Engineer: The target is a DNA-binding protein from Pseudomonadota: MAFDLGSALRSLKPQRRTGGLERRPDSALSWAGDQPPVGSTLLLDTSVYLDVLQGRTPEVVDDLLTYRLCHHSAVCLAELSHVFGRLDPAHPRTKPVLKVVADTIDDIPAHRLHAPDATAWGRAGMLAGLLFRLSHLPKGEGHERRVLNDALIFHQAGLLGATVLTGNVGDFDYLSQLVPSVGVIFYRSAPGLHP

The starting minibinder is: SKEELVEEARREALRIIRNFSEIMKSNPNIGYIRFRLAKLRQFLIDFELLLRNPELLPEARRAAERYVRFISEVPFSESFKELMREALSLFNE

Folding the sequences together gives this model.
């Protein structure tokens, strides 16, 4: 099915947006510690899976993950799957790490796993490009790929009526400013909880 | 009934999750185990959806088998393990 460029342009209006985009202070963001445990369905950003695997989720995030139903993005699946190709087979830590990642992937139910379609890719690309122009972020290839992935997840949350849960404050603060109708709950990972 | 069994399993999973730091205090993987138990509970919440959608049932059966393995590998109480095995076995009918 063809991508409807006209609809995407009318929705985002990227060429009419000329004001610079700055990070907001923490007081302007919605934090996990300020949320009731029960509430809207979540869409998990990749940072959540990584923090769980590394034991770095604050208790308030663990509560959200317990009480709220979670949707999962195939973008996160791609990022989690990356380790199966990247890790050195000869390293003694590789097999235990791959087992834990495999269990995480296998626990994702098909009916709650959502793949971006062509429309999602096109709209996320437009949103990422606008973010880069207005925020003046560095244009390194790795950084741009991460922003595109985050824009995909963010767009999917809008389609699902879900709230993004993320430890990646920077990218999602910008995305939330550009499209305020999509909810985001922020947290910071817990290595500060074990000084 | 099947619904009552699944509802009891969901309640027990939630009870363990709520008391998790007391029950599993010395386990180095406590956050990961808690997360997997939360996912098991969410799987049981979906019980009626899965029964109503036959295209989802083959994957649900595979998931139930994985969760049986999970509860067997963690030092949960034997009564909890037995309850979970009973609830999860409903997907193999």
């Amino acid at each position: 099915m063809a991508f409807d460029l006209g609809s995407a342009l009318r929705s985002l209006k990227p060429q009419r947006r000329t004001g610079g985009l700055e990070r907001r202070p923490d007081s302007a963001l919605s934090w996990a510690g300020d949320q009731p445990p029960v509430g809207s369905t979540l869409l998990l950003d990749t940072s959540v899976y990584l923090d769980v695997l590394q034991g770095r989720t604050p208790e308030v995030v663990d509560d959200l993950l317990t009480y709220r139903l979670c949707h999962h993005s195939a973008v996160c699946l791609a990022e989690l799957s990356h380790v199966f190709g990247r890790l050195d087979p000869a390293h003694p830590r590789t097999k235990p790490v791959l087992k834990v990642v495999a269990d995480t992937i296998d626990d994702i139910p098909a009916h709650r796993l959502h793949a971006p379609d062509a429309t999602a890719w096109g709209r996320a690309g437009m949103l990422a490009g606008l973010l880069f122009r207005l925020s003046h972020l560095p244009k390194g290839e790795g950084h741009e790929r991460r922003v595109l992935n985050d824009a995909l997840i963010f767009h999917q949350a809008g389609l699902l009526g879900a709230t993004v849960l993320t430890g990646n404050v920077g990218d999602f603060d910008y995305l939330s400013q550009l499209v305020p109708s999509v909810g985001v709950i922020f947290y910071r990972s817990a290595p500060g909880l074990h000084p | 009934s099947k619904e009552e069994l699944v509802e009891e399993a969901r309640r027990e999973a939630l009870r363990i999750i709520r008391n998790f730091s007391e029950i599993m205090k010395s386990n180095p993987n406590i956050g990961y185990i808690r997360f997997r138990l939360a996912k098991l509970r969410q799987f049981l919440i979906d019980f009626e959806l899965l029964l109503r959608n036959p295209e989802l049932l083959p994957e649900a059966r595979r998931a139930a088998e994985r969760y049986v393995r999970f509860i067997s590998e963690v030092p949960f109480s034997e009564s909890f393990k037995e309850l979970m095995r009973e609830a999860l076995s409903l997907f193999n009918e």

Analyst: All the structures and binding effects discussed here are computed predictions, not laboratory measurements.

Engineer: Would Ala38→Ile with Leu50→Tyr in the binder help or hurt the interaction?

Analyst: Help, the predictions say, so this mutant becomes the baseline. Both positions lie in helix 2. Ala38 only grazes target Leu65 and Thr66, and Leu50 hardly reaches target His111, whereas Ile38 and Tyr50 pack against those residues. The larger side chains probably fill spare room, though neither can be credited alone.

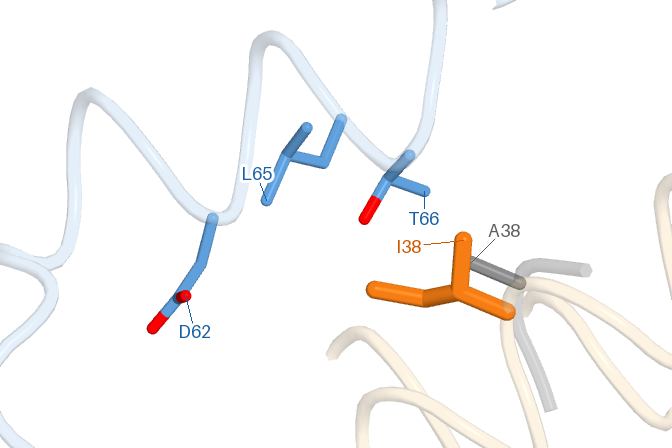
Ala38→Ile beside target Asp62, Leu65 and Thr66, with the old side chain gray, the new one orange and target residues blue. These views use one predicted model apiece and draw its polar contacts as dashes; the discussion ignores those that don't recur across predictions.

Engineer: Does Gln42→Glu make the binder stickier?

Analyst: Yes, it is predicted to be stickier, and Glu42 is carried forward. In the baseline, Gln42 of helix 2 only brushes target Leu65, Arg68 and Leu69. Glutamate rests against Leu69 and hydrogen-bonds to the backbone of target Cys70. Its carboxylate is a strong hydrogen-bond acceptor, which may suit that backbone site.

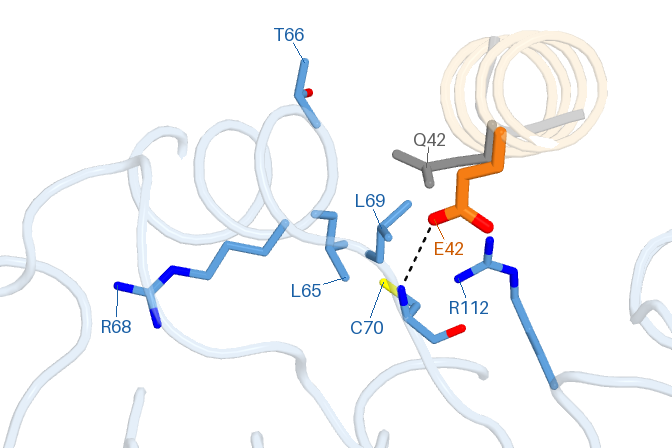
Gln42→Glu with target Leu65, Arg68, Leu69, Cys70 and Arg112.

Engineer: Should the Tyr32→Asn mutant bind worse than the baseline?

Analyst: No, predicted binding is about the same, and the baseline stays. Tyr32, in helix 2, lies against target Leu53, Val100 and Asp103 and hydrogen-bonds to Asp103. Asparagine keeps only the Val100 contact. A new salt bridge between binder Arg66 and target Asp107 may compensate, or the ring may simply contribute little.

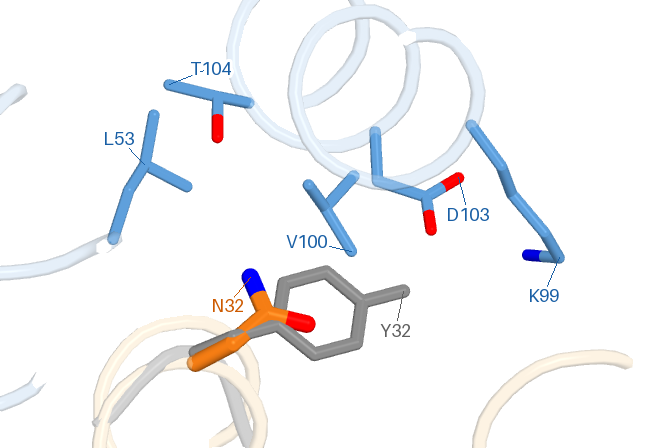
Tyr32→Asn with target Leu53, Val100 and Asp103.

Engineer: Should I expect Leu49→Arg with Arg66→Asn to leave binding intact, or change it?

Analyst: Expect a change for the worse, so neither is kept. Arg49 in helix 2 still meets target His111, as leucine does, but binder Tyr50 loses its contact there. In helix 3, Arg66 packs against target Asp106 and hydrogen-bonds to its backbone, while the shorter asparagine scarcely reaches it. Either substitution could be responsible.

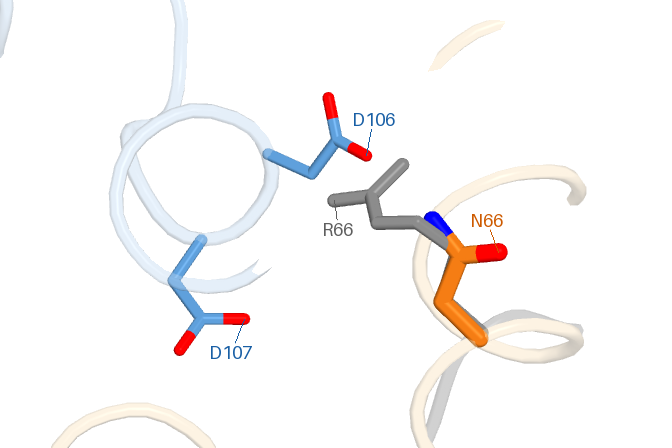
Arg66→Asn with target Asp106 and Asp107.

Engineer: Is binding worse or better with Ile30→Val and Asp46→Leu?

Analyst: Far worse, as modelled, and the baseline stands. Both are in helix 2. Valine gives up most of Ile30's contact with target Leu193. Asp46 hydrogen-bonds to target His111 and forms a salt bridge with target Arg112, and leucine can do neither. Binder Tyr67 also loses its hydrogen bond to target Asp107. Removing the aspartate is the likelier cause, but it isn't tested alone.

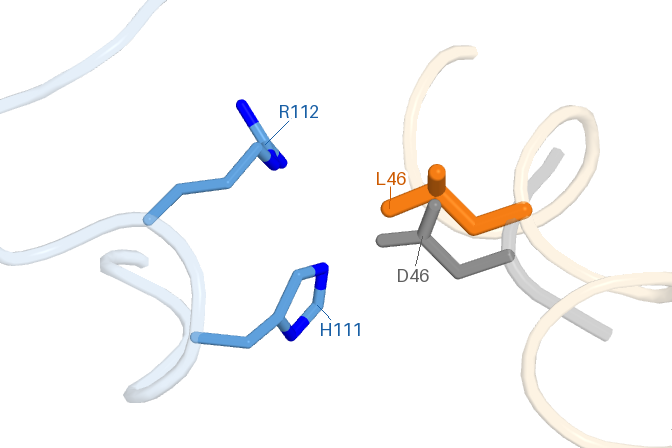
Asp46→Leu with target His111 and Arg112.

Engineer: I only have budget for mutants that improve binding. Does Glu42→Tyr qualify?

Analyst: It doesn't; predicted binding goes down, so Glu42 stays. Tyrosine still contacts target Leu69, but trades the hydrogen bond to the target's Cys70 backbone for bonds to its Thr66 and Arg68 backbones. That suggests the Cys70 bond, or glutamate's charge, matters more than hydrogen bonding in general.

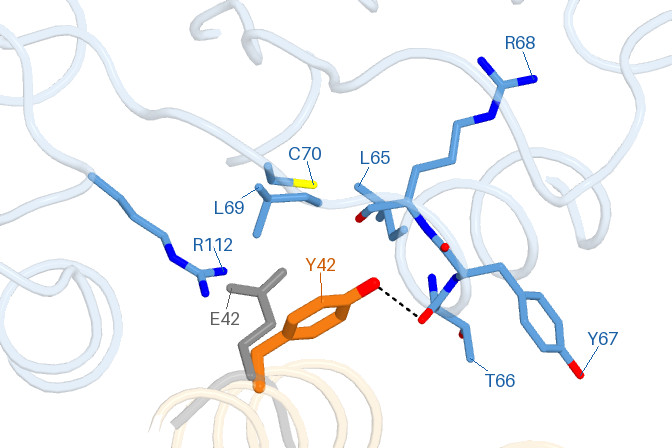
Glu42→Tyr with target Thr66, Arg68, Leu69 and Cys70.

Engineer: Would Lys39→Asn with Asp46→Tyr help or hurt?

Analyst: Hurt, and badly, according to the prediction, so both are dropped. In the baseline, Lys39 of helix 2 hydrogen-bonds to target His72 and lies against target Asp107, while Asp46 holds target His111 and Arg112. The mutant can't be placed reliably on the target, so its contacts are unknown. Losing two charged side chains with polar partners is a plausible cause, though their effects can't be separated.

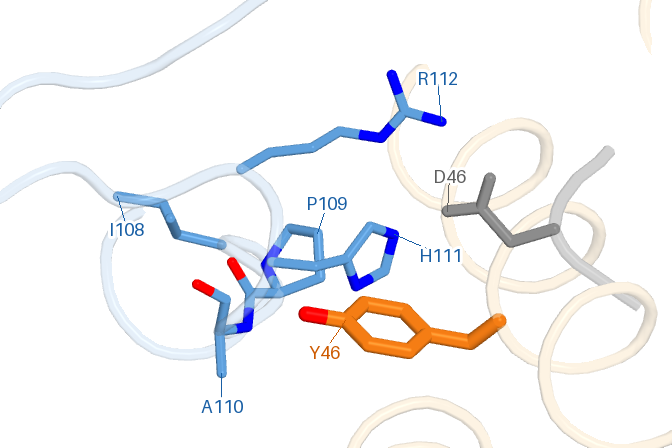
Asp46→Tyr, laid onto the earlier design's pose, with target Ala110, His111 and Arg112.

Engineer: Does Phe20→Leu make the binder stickier?

Analyst: Yes, stickier in the predictions, and Leu20 joins the baseline. Neither side chain at this helix 1 position makes lasting contact with the target. Elsewhere, binder Tyr32 gains a hydrogen bond to target Lys99. A shift in the binder's own packing is possible, but the contacts don't really explain the gain.

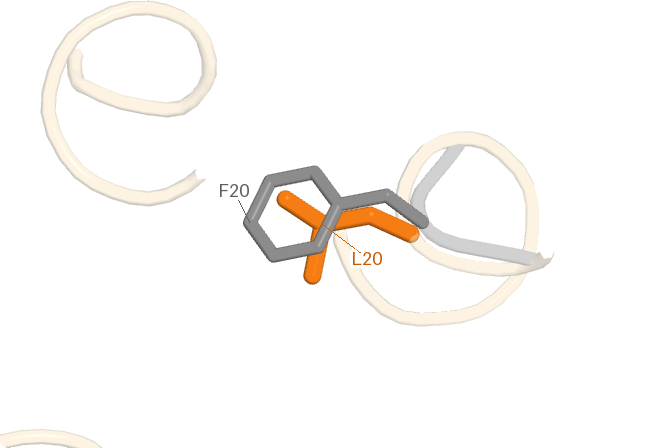
Phe20→Leu, with no target residue close enough to be drawn.

Engineer: Should the Leu49→Phe mutant bind worse than that baseline?

Analyst: No, it is expected to bind about as well, and Leu49 remains. Both side chains sit against target His111, so the aromatic ring seems to add nothing to what leucine supplies.

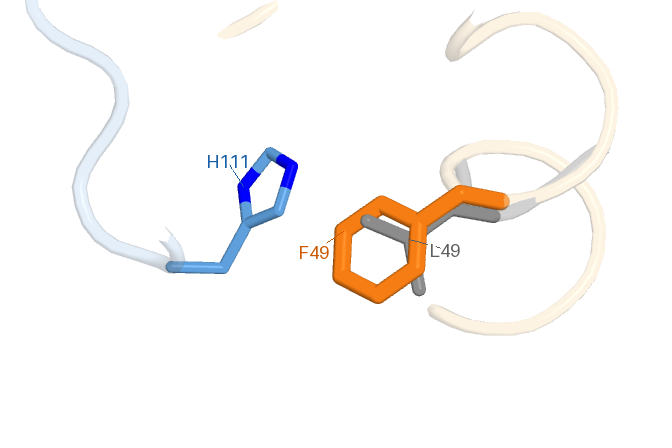
Leu49→Phe with target His111.

Engineer: Should I expect Arg36→Gln to leave binding intact, or change it?

Analyst: Expect a large change for the worse, so Arg36 stays. From helix 2, it packs against target Asp103 and forms salt bridges with both Asp103 and Asp107. Neutral glutamine manages only a hydrogen bond to Asp107. Binder Tyr32 and Tyr67 also lose their hydrogen bonds to target Lys99 and Asp107, respectively. This acidic face of the target helix appears to need a positive partner.

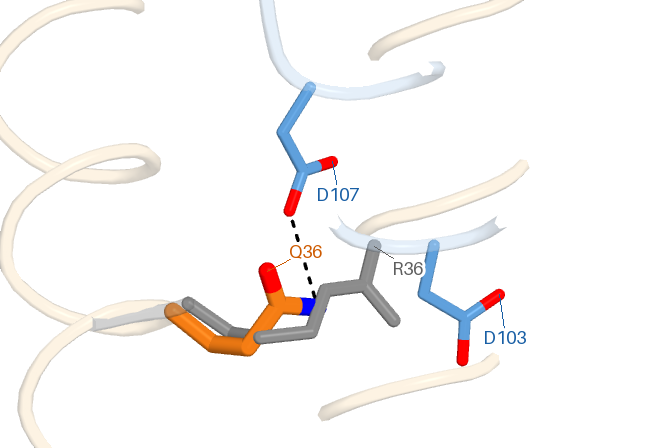
Arg36→Gln with target Asp103 and Asp107.

Engineer: Is binding worse or better with Tyr32→Asp?

Analyst: Worse, as computed, so the baseline holds. Aspartate only skims target Val52, Leu53 and Val100, losing tyrosine's packing and its hydrogen bonds to target Lys99 and Asp103. Since the similarly sized asparagine is tolerated in an earlier baseline, the problem is probably a negative charge near target Asp103.

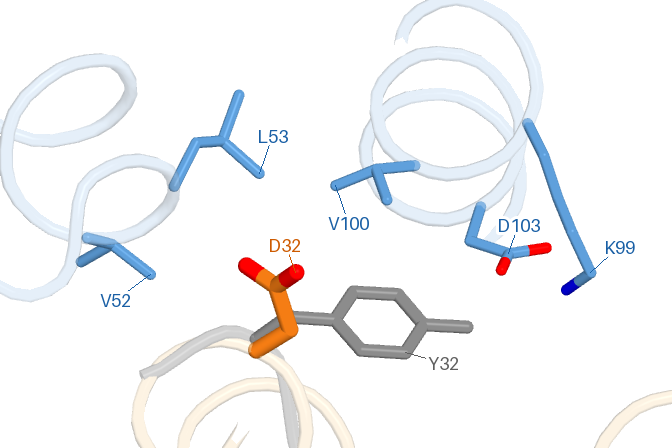
Tyr32→Asp with target Leu53, Lys99, Val100 and Asp103.

Engineer: Does Pro28→Ile with Glu42→Ile qualify for my improvements-only budget?

Analyst: It doesn't; modelled binding falls, and neither is kept. Pro28, in a binder loop, rests on target His194, while isoleucine there merely brushes target Pro195. Ile42 touches target Arg112 but gives up the target's Leu69 and cannot hydrogen-bond to its Cys70 backbone. Binder Phe35 also loses contact with target Leu44. This fits a preference for Glu42, though the loop substitution may share the blame.

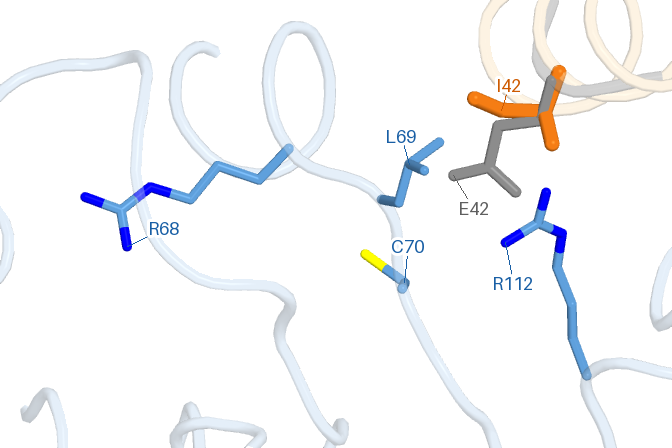
Glu42→Ile with target Arg68, Leu69, Cys70 and Arg112.

Engineer: Would Leu14→Phe with Arg36→Ala help or hurt?

Analyst: Hurt, by a wide predicted margin, so the baseline is unchanged. In helix 1, Phe14 keeps leucine's contact with target Tyr67 and adds target Thr66. Ala36, however, loses the salt bridges and hardly reaches target Asp107. Given the glutamine result, removing Arg36 probably dominates, and Phe14's own effect is unknown.

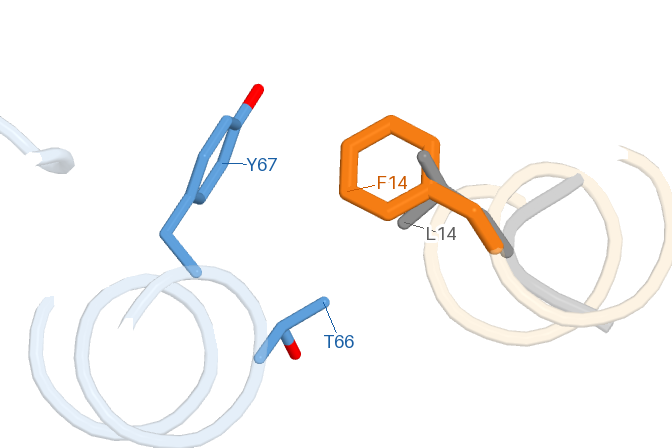
Leu14→Phe with target Thr66 and Tyr67.

Engineer: Does Lys25→Glu make the binder stickier?

Analyst: No, it is predicted to be about equally sticky, so Lys25 stays. This loop lysine only grazes target Leu193, and glutamate has no persistent contact. The position is probably too peripheral for a charge reversal to matter.

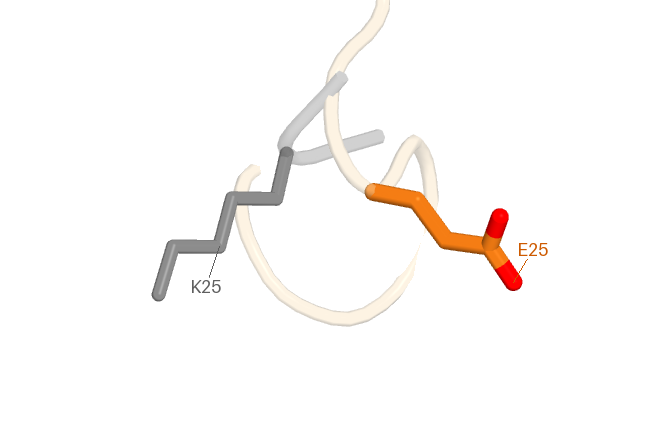
Lys25→Glu, with no target residue near enough to be drawn.

Engineer: Should the Ile38→Gln mutant bind worse than the baseline?

Analyst: No, computed binding is about the same, and Ile38 is retained. Glutamine preserves the packing against target Leu65 and Thr66 and adds hydrogen bonds to Thr66 and the target's Asp62 backbone. Meanwhile, binder Lys39 loses its bond to target His72. That loss, and the cost of stripping water from an amide, may cancel the gains.

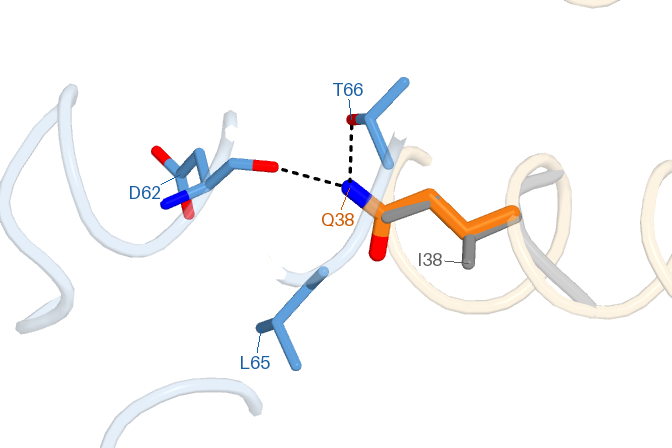
Ile38→Gln with target Asp62, Leu65 and Thr66.

Engineer: Which design ranks best overall?

Analyst: The one carrying Phe20→Leu, Ala38→Ile, Gln42→Glu and Leu50→Tyr. It is predicted to bind far better than the start, with a confidently modelled interface.

Its sequence is: SKEELVEEARREALRIIRNLSEIMKSNPNIGYIRFRLIKLREFLIDFELYLRNPELLPEARRAAERYVRFISEVPFSESFKELMREALSLFNE

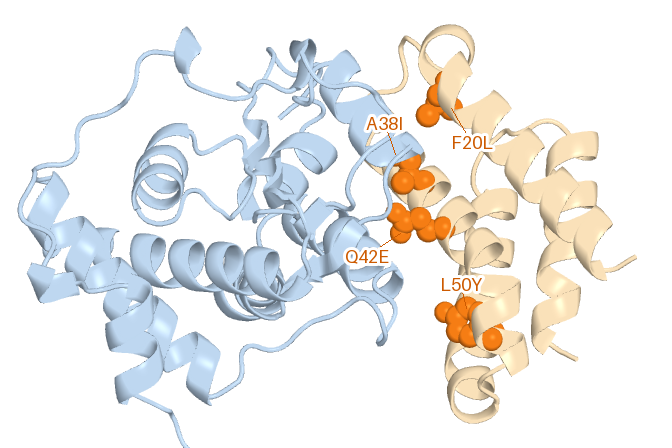
The final complex, with the target pale blue, the binder pale orange and the side chains that differ from the start as orange spheres.

Engineer: What does this target want from a binder?

Analyst: The predictions favor an interface carried by binder helix 2, with well-placed charges. Arg36, facing target Asp103 and Asp107, is the clearest case. Glu42 is preferred beside the target's Cys70 backbone. Asp46, facing target His111 and Arg112, also looks important, although that evidence comes from paired substitutions, as it does for binder Lys39 and Arg66.

Around these, the predictions favor side chains large enough to pack: isoleucine or glutamine at binder position 38, together with tyrosine at 50. Away from the interface, leucine is preferred to phenylalanine at 20. The binder tolerates Glu25, Asn32 or Phe49 without predicted gain. The things to avoid are neutralizing Arg36, putting an acid at 32, and replacing Glu42, or probably Asp46, with a hydrophobic or aromatic side chain.